Client: The target is a bacterial acyl carrier protein, and the binder is an antibody Fv, numbered sequentially along each chain.

Target: MSQDVLAKLIDVASQHFKVDRTTLTPETDFFKELGINSFQALSLLSEIEKKFSIEIPDYELQGVNTFNQLAEVISSRIG

Starting design: VH: QITLKESGPTLVKPTQTLTLTCTFSGFSLTMKFYGLSWIRQPPGKALEWLALIERHPSGTNNPSLKSRLTVTKDTSKNQVVLTMTNMDPVDTATYYCARLVRGLRYLYWGQGTLVTVSS VL: DIQMTQSPSSLSTSVGDRVTITCRASQGISWALAWYQQKPGKAPKLLIYEASSLESGVASRFSGSGSGTDFTFTISSLQPEDVATYFCQQGYTENATFGQGTKLEIK

Co-folded model of the target and the binder:
């Protein structure tokens, strides 16, 4: 997995949610710690899929709560 | 297979409280990256979004109706309940539950239930 | 709230004709626009999402284009089964808003 993917993901999320990127870590739970709702989660996913030119199957998103976990899914779809 | 079905009374009197249930299958409200909404349509008029159900106990409601709407869920029964107080004849509409998916679109809809508010 | 204005409100044309419906948002919504078909007594059916993406199982005669504030929905060759009302929907905000609809009829 590329550190570049994780860094890009955190940048996208920081801009999208208007959160200071220095407060975000790979282990940050974006639902519990950032308090995002279902619409915000779907909106972020749409931006990610466009940014990385990928489509993530629904079953791969089960159990994904942290930036590191999401970065792993993204990396598997790029390569 | 994803399905949604609305159920509840088809006739209510002005000032009464409407309670509608959306029963669904093929997905769970504990899944992330998906949403479920109540949307209504007065006869011959545009669709109006009412509320987005969260994985939390409370959801996001249409600001113009916020004080009248309560949405609750029972994940074990695959049900979401809309409660709307102080019904008025202008609230006459077909009420739908619909699932918001990636691409920010409502792909799956229930068949809808017409609720008439009259004396 | 983001207002969605559709044009025309109704349209009567012939089988085989090209149909064009427009939708304008009161502010920029980027690509976040969907088109639905609705027949009397039925729930809306999703046709187009993200302005131009065709939903799986939807006939290829349906297409969409646009971004920002101005969007166009096209039926390349009208078929009898396409008689319906068509709506746009913005998905840019969580309080989705819908166009008032375009009723499509065959002469």
């Amino acid at each position: 997995m590329s550190q570049d993917v994780l860094a890009k993901l955190i940048d996208v999320a920081s801009q999208h949610f208007k959160v200071d990127r220095t407060t975000l870590t790979p282990e940050t739970d974006f639902f519990k710690e950032l308090g995002i709702n279902s619409f915000q989660a779907l909106s972020l996913l749409s931006e990610i899929e466009k940014k990385f030119s990928i489509e993530i199957p629904d079953y791969e998103l089960q159990g994904v709560n942290t930036f590191n976990q999401l970065a792993e899914v993204i990396s598997s779809r790029i390569g | 297979q994803i399905t949604l079905k609305e159920s509840g009374p088809t006739l209510v009197k002005p000032t009464q409280t409407l309670t509608l249930t959306c029963t669904f299958s093929g997905f769970s409200l504990t899944m992330k990256f998906y949403g479920l909404s109540w949307i209504r349509q007065p006869p011959g008029k545009a669709l109006e979004w009412l509320a987005l159900i969260e994985r939390h106990p409370s959801g996001t409601n249409n600001p113009s109706l916020k004080s009248r709407l309560t949405v609750t869920k029972d994940t074990s029964k695959n049900q979401v309940v809309l409660t709307m107080t102080n019904m008025d004849p202008v609230d006459t509409a077909t009420y739908y539950c619909a699932r918001l998916v990636r691409g920010l679109r409502y792909l799956y809809w229930g068949q809808g239930t017409l609720v008439t508010v009259s004396s | 709230d983001i207002q969605m204005t559709q044009s025309p409100s109704s349209l009567s044309t012939s089988v085989g004709d090209r149909v064009t419906i427009t939708c304008r948002a009161s502010q920029g919504i980027s690509w976040a626009l969907a088109w639905y078909q609705q027949k009397p007594g039925k729930a809306p059916k999703l046709l187009i999402y993200e302005a131009s993406s065709l939903e799986s199982g939807v006939a290829s005669r349906f297409s969409g284009s646009g971004s920002g504030t101005d969007f166009t929905f096209t039926i390349s060759s009208l078929q009898p089964e396409d008689v319906a009302t068509y709506f746009c929907q913005q998905g840019y905000t969580e309080n989705a808003t819908f166009g008032q609809g375009t009723k499509l009829e065959i002469k």

What is the site like?

Consultant: It is mostly helical, with a hydrophobic stretch that includes F31, F39, L42 and L45. Polar N37, S38 and S46 and charged E49, K50 and D58 also take part. Heavy F33, L100 and L104 cover much of the hydrophobic surface, while the light chain reaches target N37, F39, S46 and K50. I label binder residues heavy or light; the rest are the target's. The structures are predictions, and every binding outcome is computed from them rather than measured.

Client: The first trial is light E94->R, in CDR-L3. The glutamate hydrogen-bonds to N37 and rests against F39. What happens?

Consultant: The variant is predicted to bind about as well, so the start remains the working design. The antibody takes a different pose, in which the arginine forms salt bridges with E49 and E55, hydrogen-bonds to the I56 backbone and touches P57. Because the pose changes, this says little about arginine at the original spot.

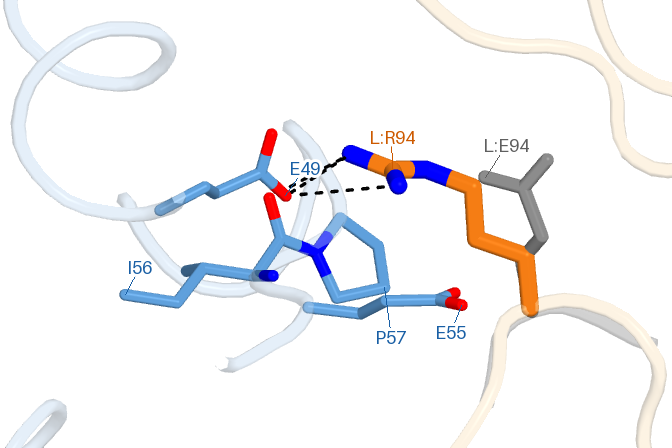
Light E94->R with the old binder overlaid on the new pose, showing the old side chain in gray, the new in orange, and target E49, E55, I56 and P57 in blue. Only one of the repeated predictions is pictured each time, with dashes for its possible hydrogen bonds; some don't hold up in repeat predictions, and the text doesn't count them.

Client: What about heavy E54->W, in CDR-H2? This glutamate touches N37 and hydrogen-bonds to the backbone and side chain of S38.

Consultant: It is predicted to bind worse and is dropped. Tryptophan lies against N37 and S38 without those hydrogen bonds. A carboxylate can accept bonds from a backbone amide and a hydroxyl, which probably suits this spot better than a ring does.

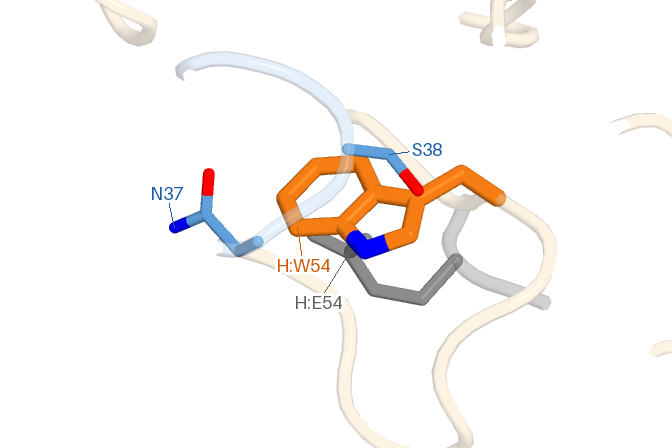
Heavy E54->W beside target N37 and S38, with the old binder overlaid on the new pose.

Client: Its neighbour leans on F31. How does heavy R55->G fare?

Consultant: Predicted binding is about level, and the working design stays. Glycine only grazes S38, so the arginine's contact with F31 seems to be worth little.

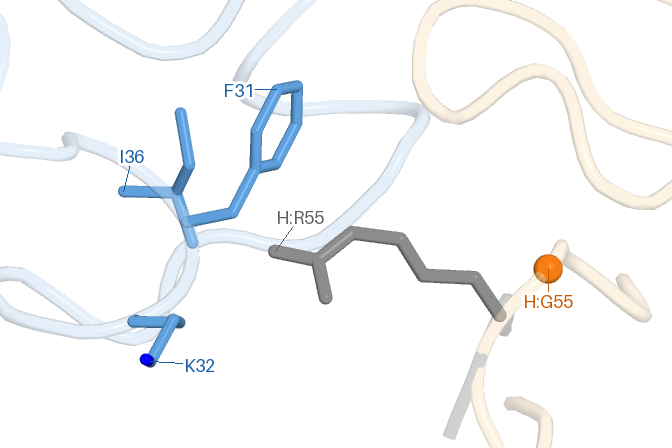
Heavy R55->G with the target's F31, K32 and I36.

Client: And heavy G103->T, in CDR-H3, where the backbone hydrogen-bonds to S46?

Consultant: This one is predicted to bind much the same and is not kept. Threonine makes the same backbone bond, and its side chain apparently adds nothing useful.

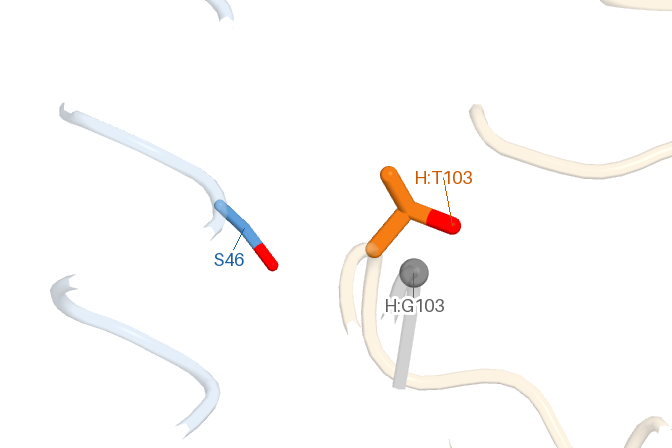
Heavy G103->T next to target S46.

Client: Heavy R102 touches L45, forms salt bridges with E49 and D58, and bonds to the I56 backbone. What does heavy R102->S do?

Consultant: The serine version is predicted to bind better and becomes the working design. It still touches L45 and hydrogen-bonds to E49, while light E50 settles against K50. Exposed salt bridges often yield little once the cost of shedding water is paid, so a compact polar residue may fit more cheaply.

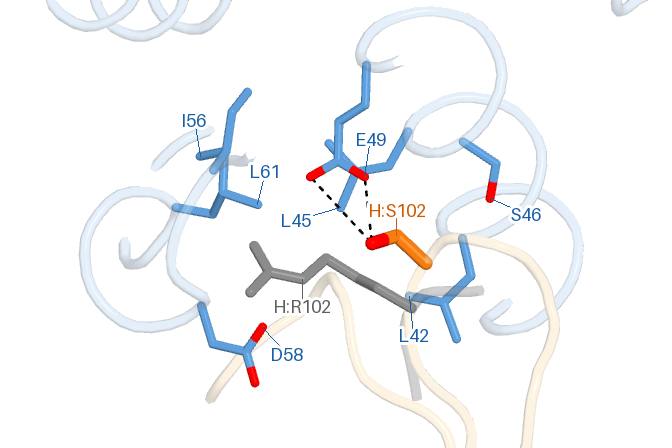
Heavy R102->S among target L45, E49, I56 and D58.

Client: How about heavy E54->L, replacing the glutamate that touches N37 and bonds to S38?

Consultant: It is predicted to bind far worse, so glutamate stays. Leucine touches S38, but its side chain cannot hydrogen-bond, and light E94 loses its bond to N37. Covering polar groups without giving them a partner is the likely cost.

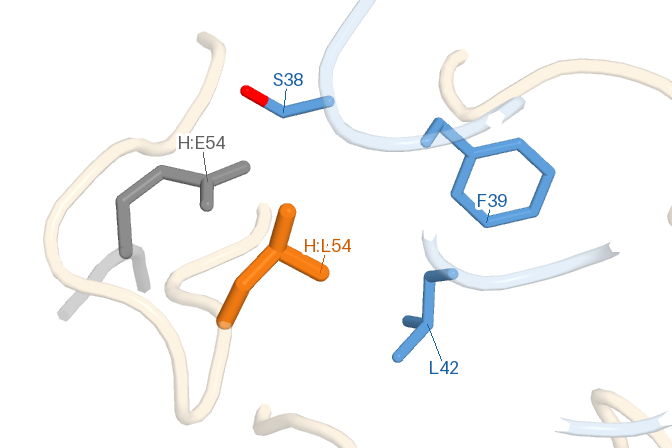
Heavy E54->L near target S38, F39 and L42, with the old binder overlaid on the new pose.

Client: In CDR-H1, heavy T30 just brushes Q62. What comes of heavy T30->V?

Consultant: Predicted binding hardly moves, and threonine is retained. Valine finds no lasting contact, which suggests a peripheral position.

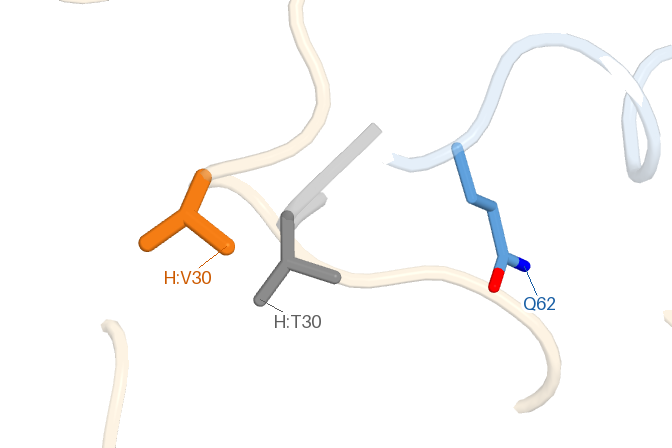
Heavy T30->V near target Q62.

Client: What about heavy G103->A, at the glycine whose backbone bonds to S46?

Consultant: With alanine the design is predicted to bind worse, so the swap is dropped. The backbone bond survives, but light E50 loses its salt bridge to K50 and light E94 its bond to N37. The local contacts don't explain this, since the larger threonine is tolerated, although in a design that still has heavy R102.

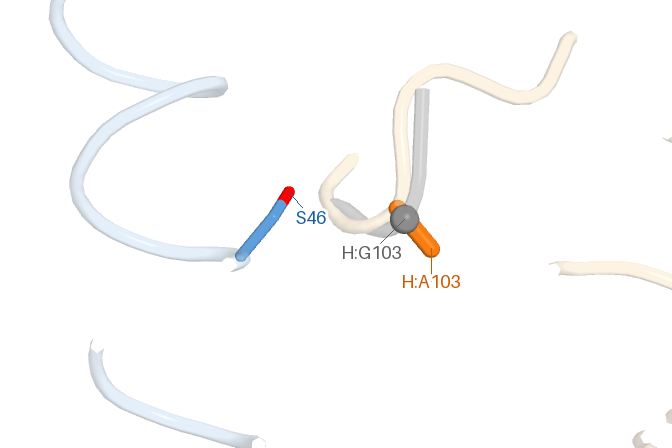
Heavy G103->A next to target S46.

Client: And heavy R55->F, where the arginine leans on F31?

Consultant: That is predicted to bind better, and it joins the working design. Phenylalanine contacts F31, N37 and S38, and heavy Y34 gains a bond to the D58 backbone. Since glycine makes little difference here, the benefit probably comes from adding a ring beside F31 more than from removing the charge.

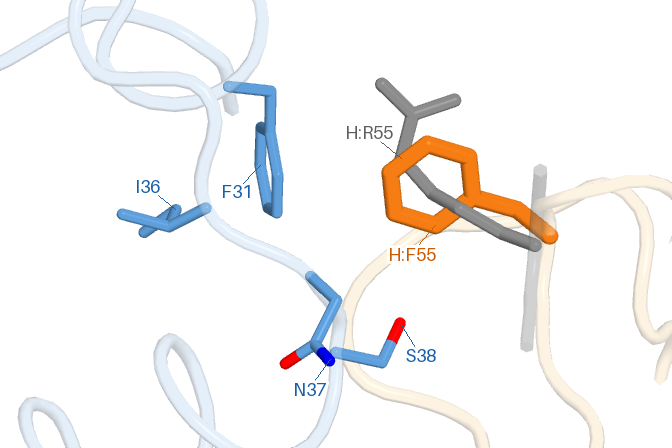
Heavy R55->F with target F31, I36, N37 and S38.

Client: Heavy K32, in CDR-H1, also rests on F31. What does heavy K32->G give?

Consultant: It is predicted to bind about equally, and lysine stays. Glycine only skims F31, S38 and N65. Heavy E54 loses its bonds to S38, but heavy Y34 reaches L61 and Q62 and light E50 regains its salt bridge, so the changes may cancel.

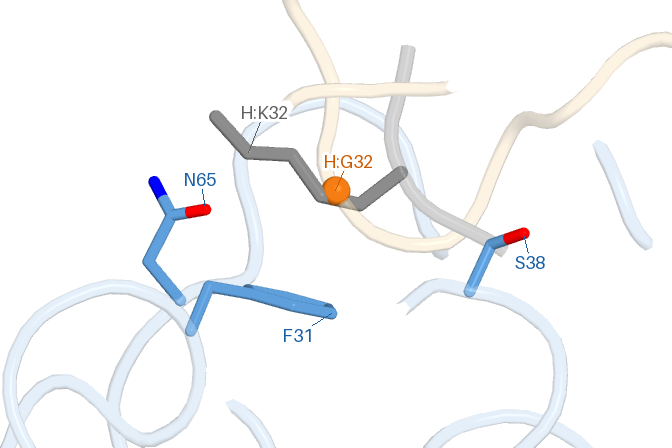
Heavy K32->G with target F31, S38 and N65.

Client: Next door, methionine lies against Q62. How does heavy M31->N do?

Consultant: The variant is predicted to bind far better and is carried forward. Asparagine keeps the Q62 contact and hydrogen-bonds to the D58 backbone. Heavy Y34 gains a bond to the Y59 backbone, and light E50 pairs with K50 while escaping the like charge of E49. A short amide plausibly anchors the loop to exposed target backbone as methionine cannot.

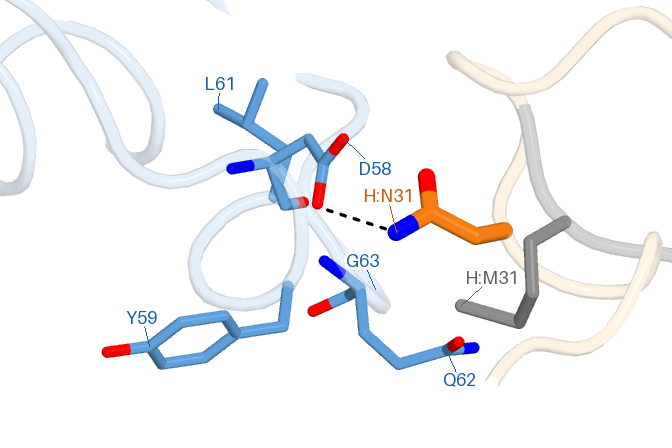
Heavy M31->N among target D58, Y59, L61 and Q62.

Client: Heavy L100, in CDR-H3, sits against F39 and L42. What about heavy L100->W?

Consultant: Tryptophan there is predicted to bind far worse, so leucine remains. It touches the same residues, while the backbone of heavy Y34 loses its bond to S38. The extra bulk may push the neighbouring loop out of place.

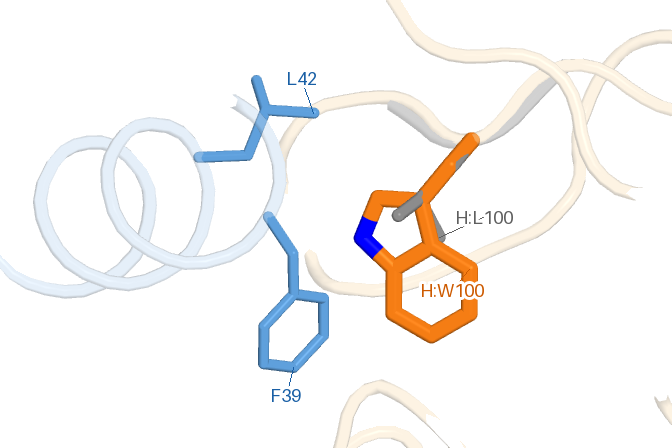
Heavy L100->W against target F39 and L42.

Client: Light T93, in CDR-L3, scarcely reaches F39. What happens with light T93->W?

Consultant: It is predicted to bind far worse and is set aside. The ring reaches H16, F17 and Q40, but heavy Y34 loses its bonds to D58 and Y59. Gaining surface at this edge seems to disturb more valuable contacts across the site.

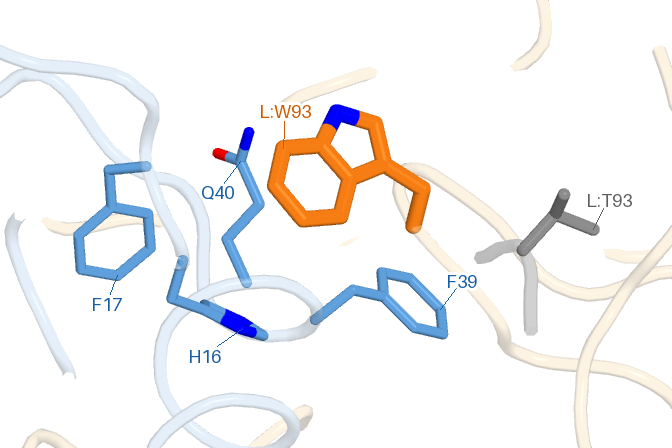
Light T93->W with target H16, F17, F39 and Q40.

Client: And light E50->Y, in CDR-L2? The glutamate lies along K50 and forms a salt bridge with it.

Consultant: The two are predicted to bind similarly, so the working design is unchanged. Tyrosine contacts S46 and K50 and hydrogen-bonds to E49 and the S46 backbone, which probably makes up for the salt bridge.

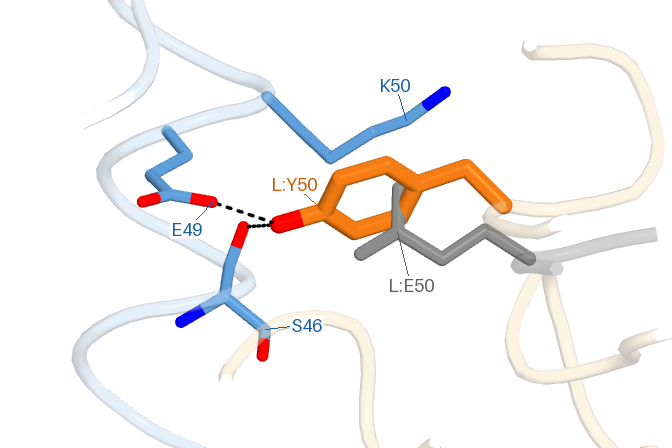
Light E50->Y with target S46, E49 and K50.

Client: What does light T93->I do to that glancing contact with F39?

Consultant: The design is predicted to bind worse, and threonine stays. Isoleucine merely brushes F39, Q40 and S43, while heavy Y34 loses bonds to S38, D58 and Y59. As with tryptophan, a larger hydrophobic residue here may shift how the heavy chain sits.

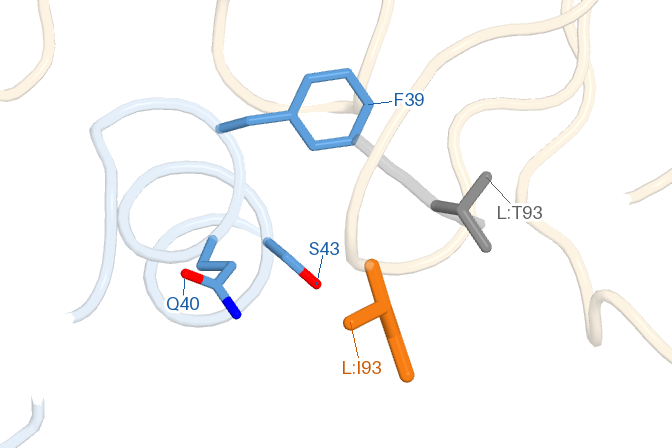
Light T93->I near target F39, Q40 and S43, with the old binder overlaid on the new pose.

Client: How about heavy E54->H? The glutamate now nestles against N37 and S38, still hydrogen-bonded to the serine.

Consultant: It is predicted to bind far worse and is not adopted. Histidine touches both residues but makes no bond to S38, and heavy Y34 loses its bond to Y59. Polarity alone appears insufficient; the carboxylate's charge or geometry probably matters.

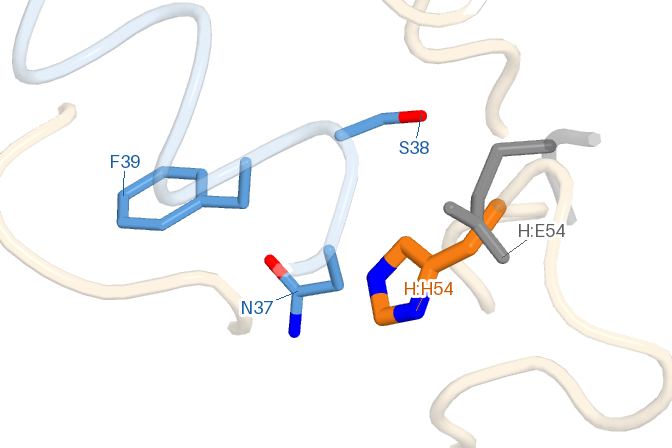
Heavy E54->H with target N37, S38 and F39.

Client: Heavy K32 now touches F31, bonds to N65, and bonds through its backbone to S38. What about heavy K32->Y?

Consultant: With tyrosine the antibody is predicted to bind far worse, so lysine is kept. The ring rests on F31 and N65 without those bonds. Nearby loop residues gain contacts, but heavy Y34 loses its hold on D58 and Y59. Given that glycine is tolerated in an earlier design, a bulky ring rearranging the loop is a likelier cause than the missing lysine.

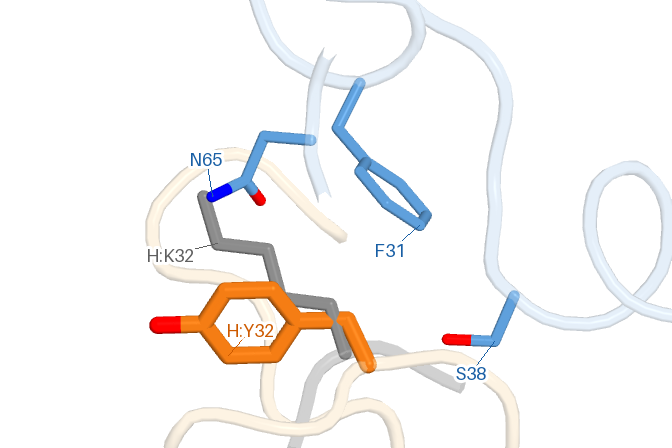
Heavy K32->Y with target F31, S38 and N65.

Client: Which design ranks highest overall?

Consultant: The one with heavy M31->N/R55->F/R102->S. It is predicted to bind far better than the start, and its interface is modelled with confidence.

Final design: VH: QITLKESGPTLVKPTQTLTLTCTFSGFSLTNKFYGLSWIRQPPGKALEWLALIEFHPSGTNNPSLKSRLTVTKDTSKNQVVLTMTNMDPVDTATYYCARLVSGLRYLYWGQGTLVTVSS VL: DIQMTQSPSSLSTSVGDRVTITCRASQGISWALAWYQQKPGKAPKLLIYEASSLESGVASRFSGSGSGTDFTFTISSLQPEDVATYFCQQGYTENATFGQGTKLEIK

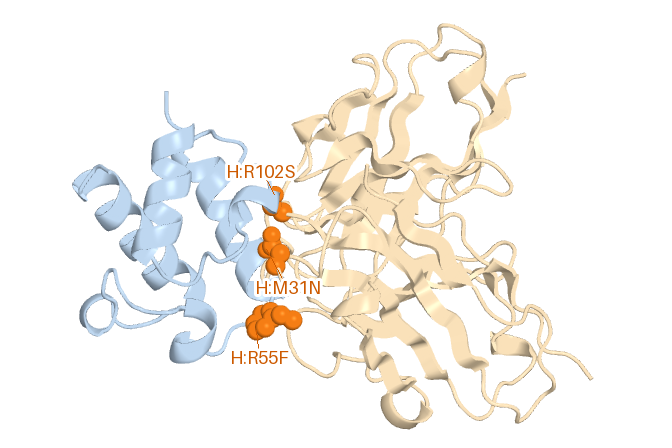
The whole final complex, with the target pale blue, the binder pale orange, and side chains that differ from the start as orange spheres.

Client: So what does this target want from a binder?

Consultant: The predictions favor a hydrophobic centre bordered by well-placed hydrogen bonds. Aromatic heavy F33 and F55 meet target F31, while aliphatic heavy L100 and L104 cover target F39 and L42, though heavy F33 and L104 are never varied. Around them, the models prefer glutamate at heavy 54 for S38, asparagine at heavy 31 for the D58 backbone, and a small polar serine at heavy 102 for E49. Heavy Y34 also appears important, since several poorer variants lose its bonds to S38, D58 or Y59.

The predictions disfavor replacing heavy E54, placing bulky rings at heavy 32 or 100, alanine at heavy 103, and larger hydrophobic residues at light 93. Heavy 30 and light 50 tolerate the swaps tried. Extra contact at the edge is not expected to help if it unsettles the heavy chain's hydrogen bonds.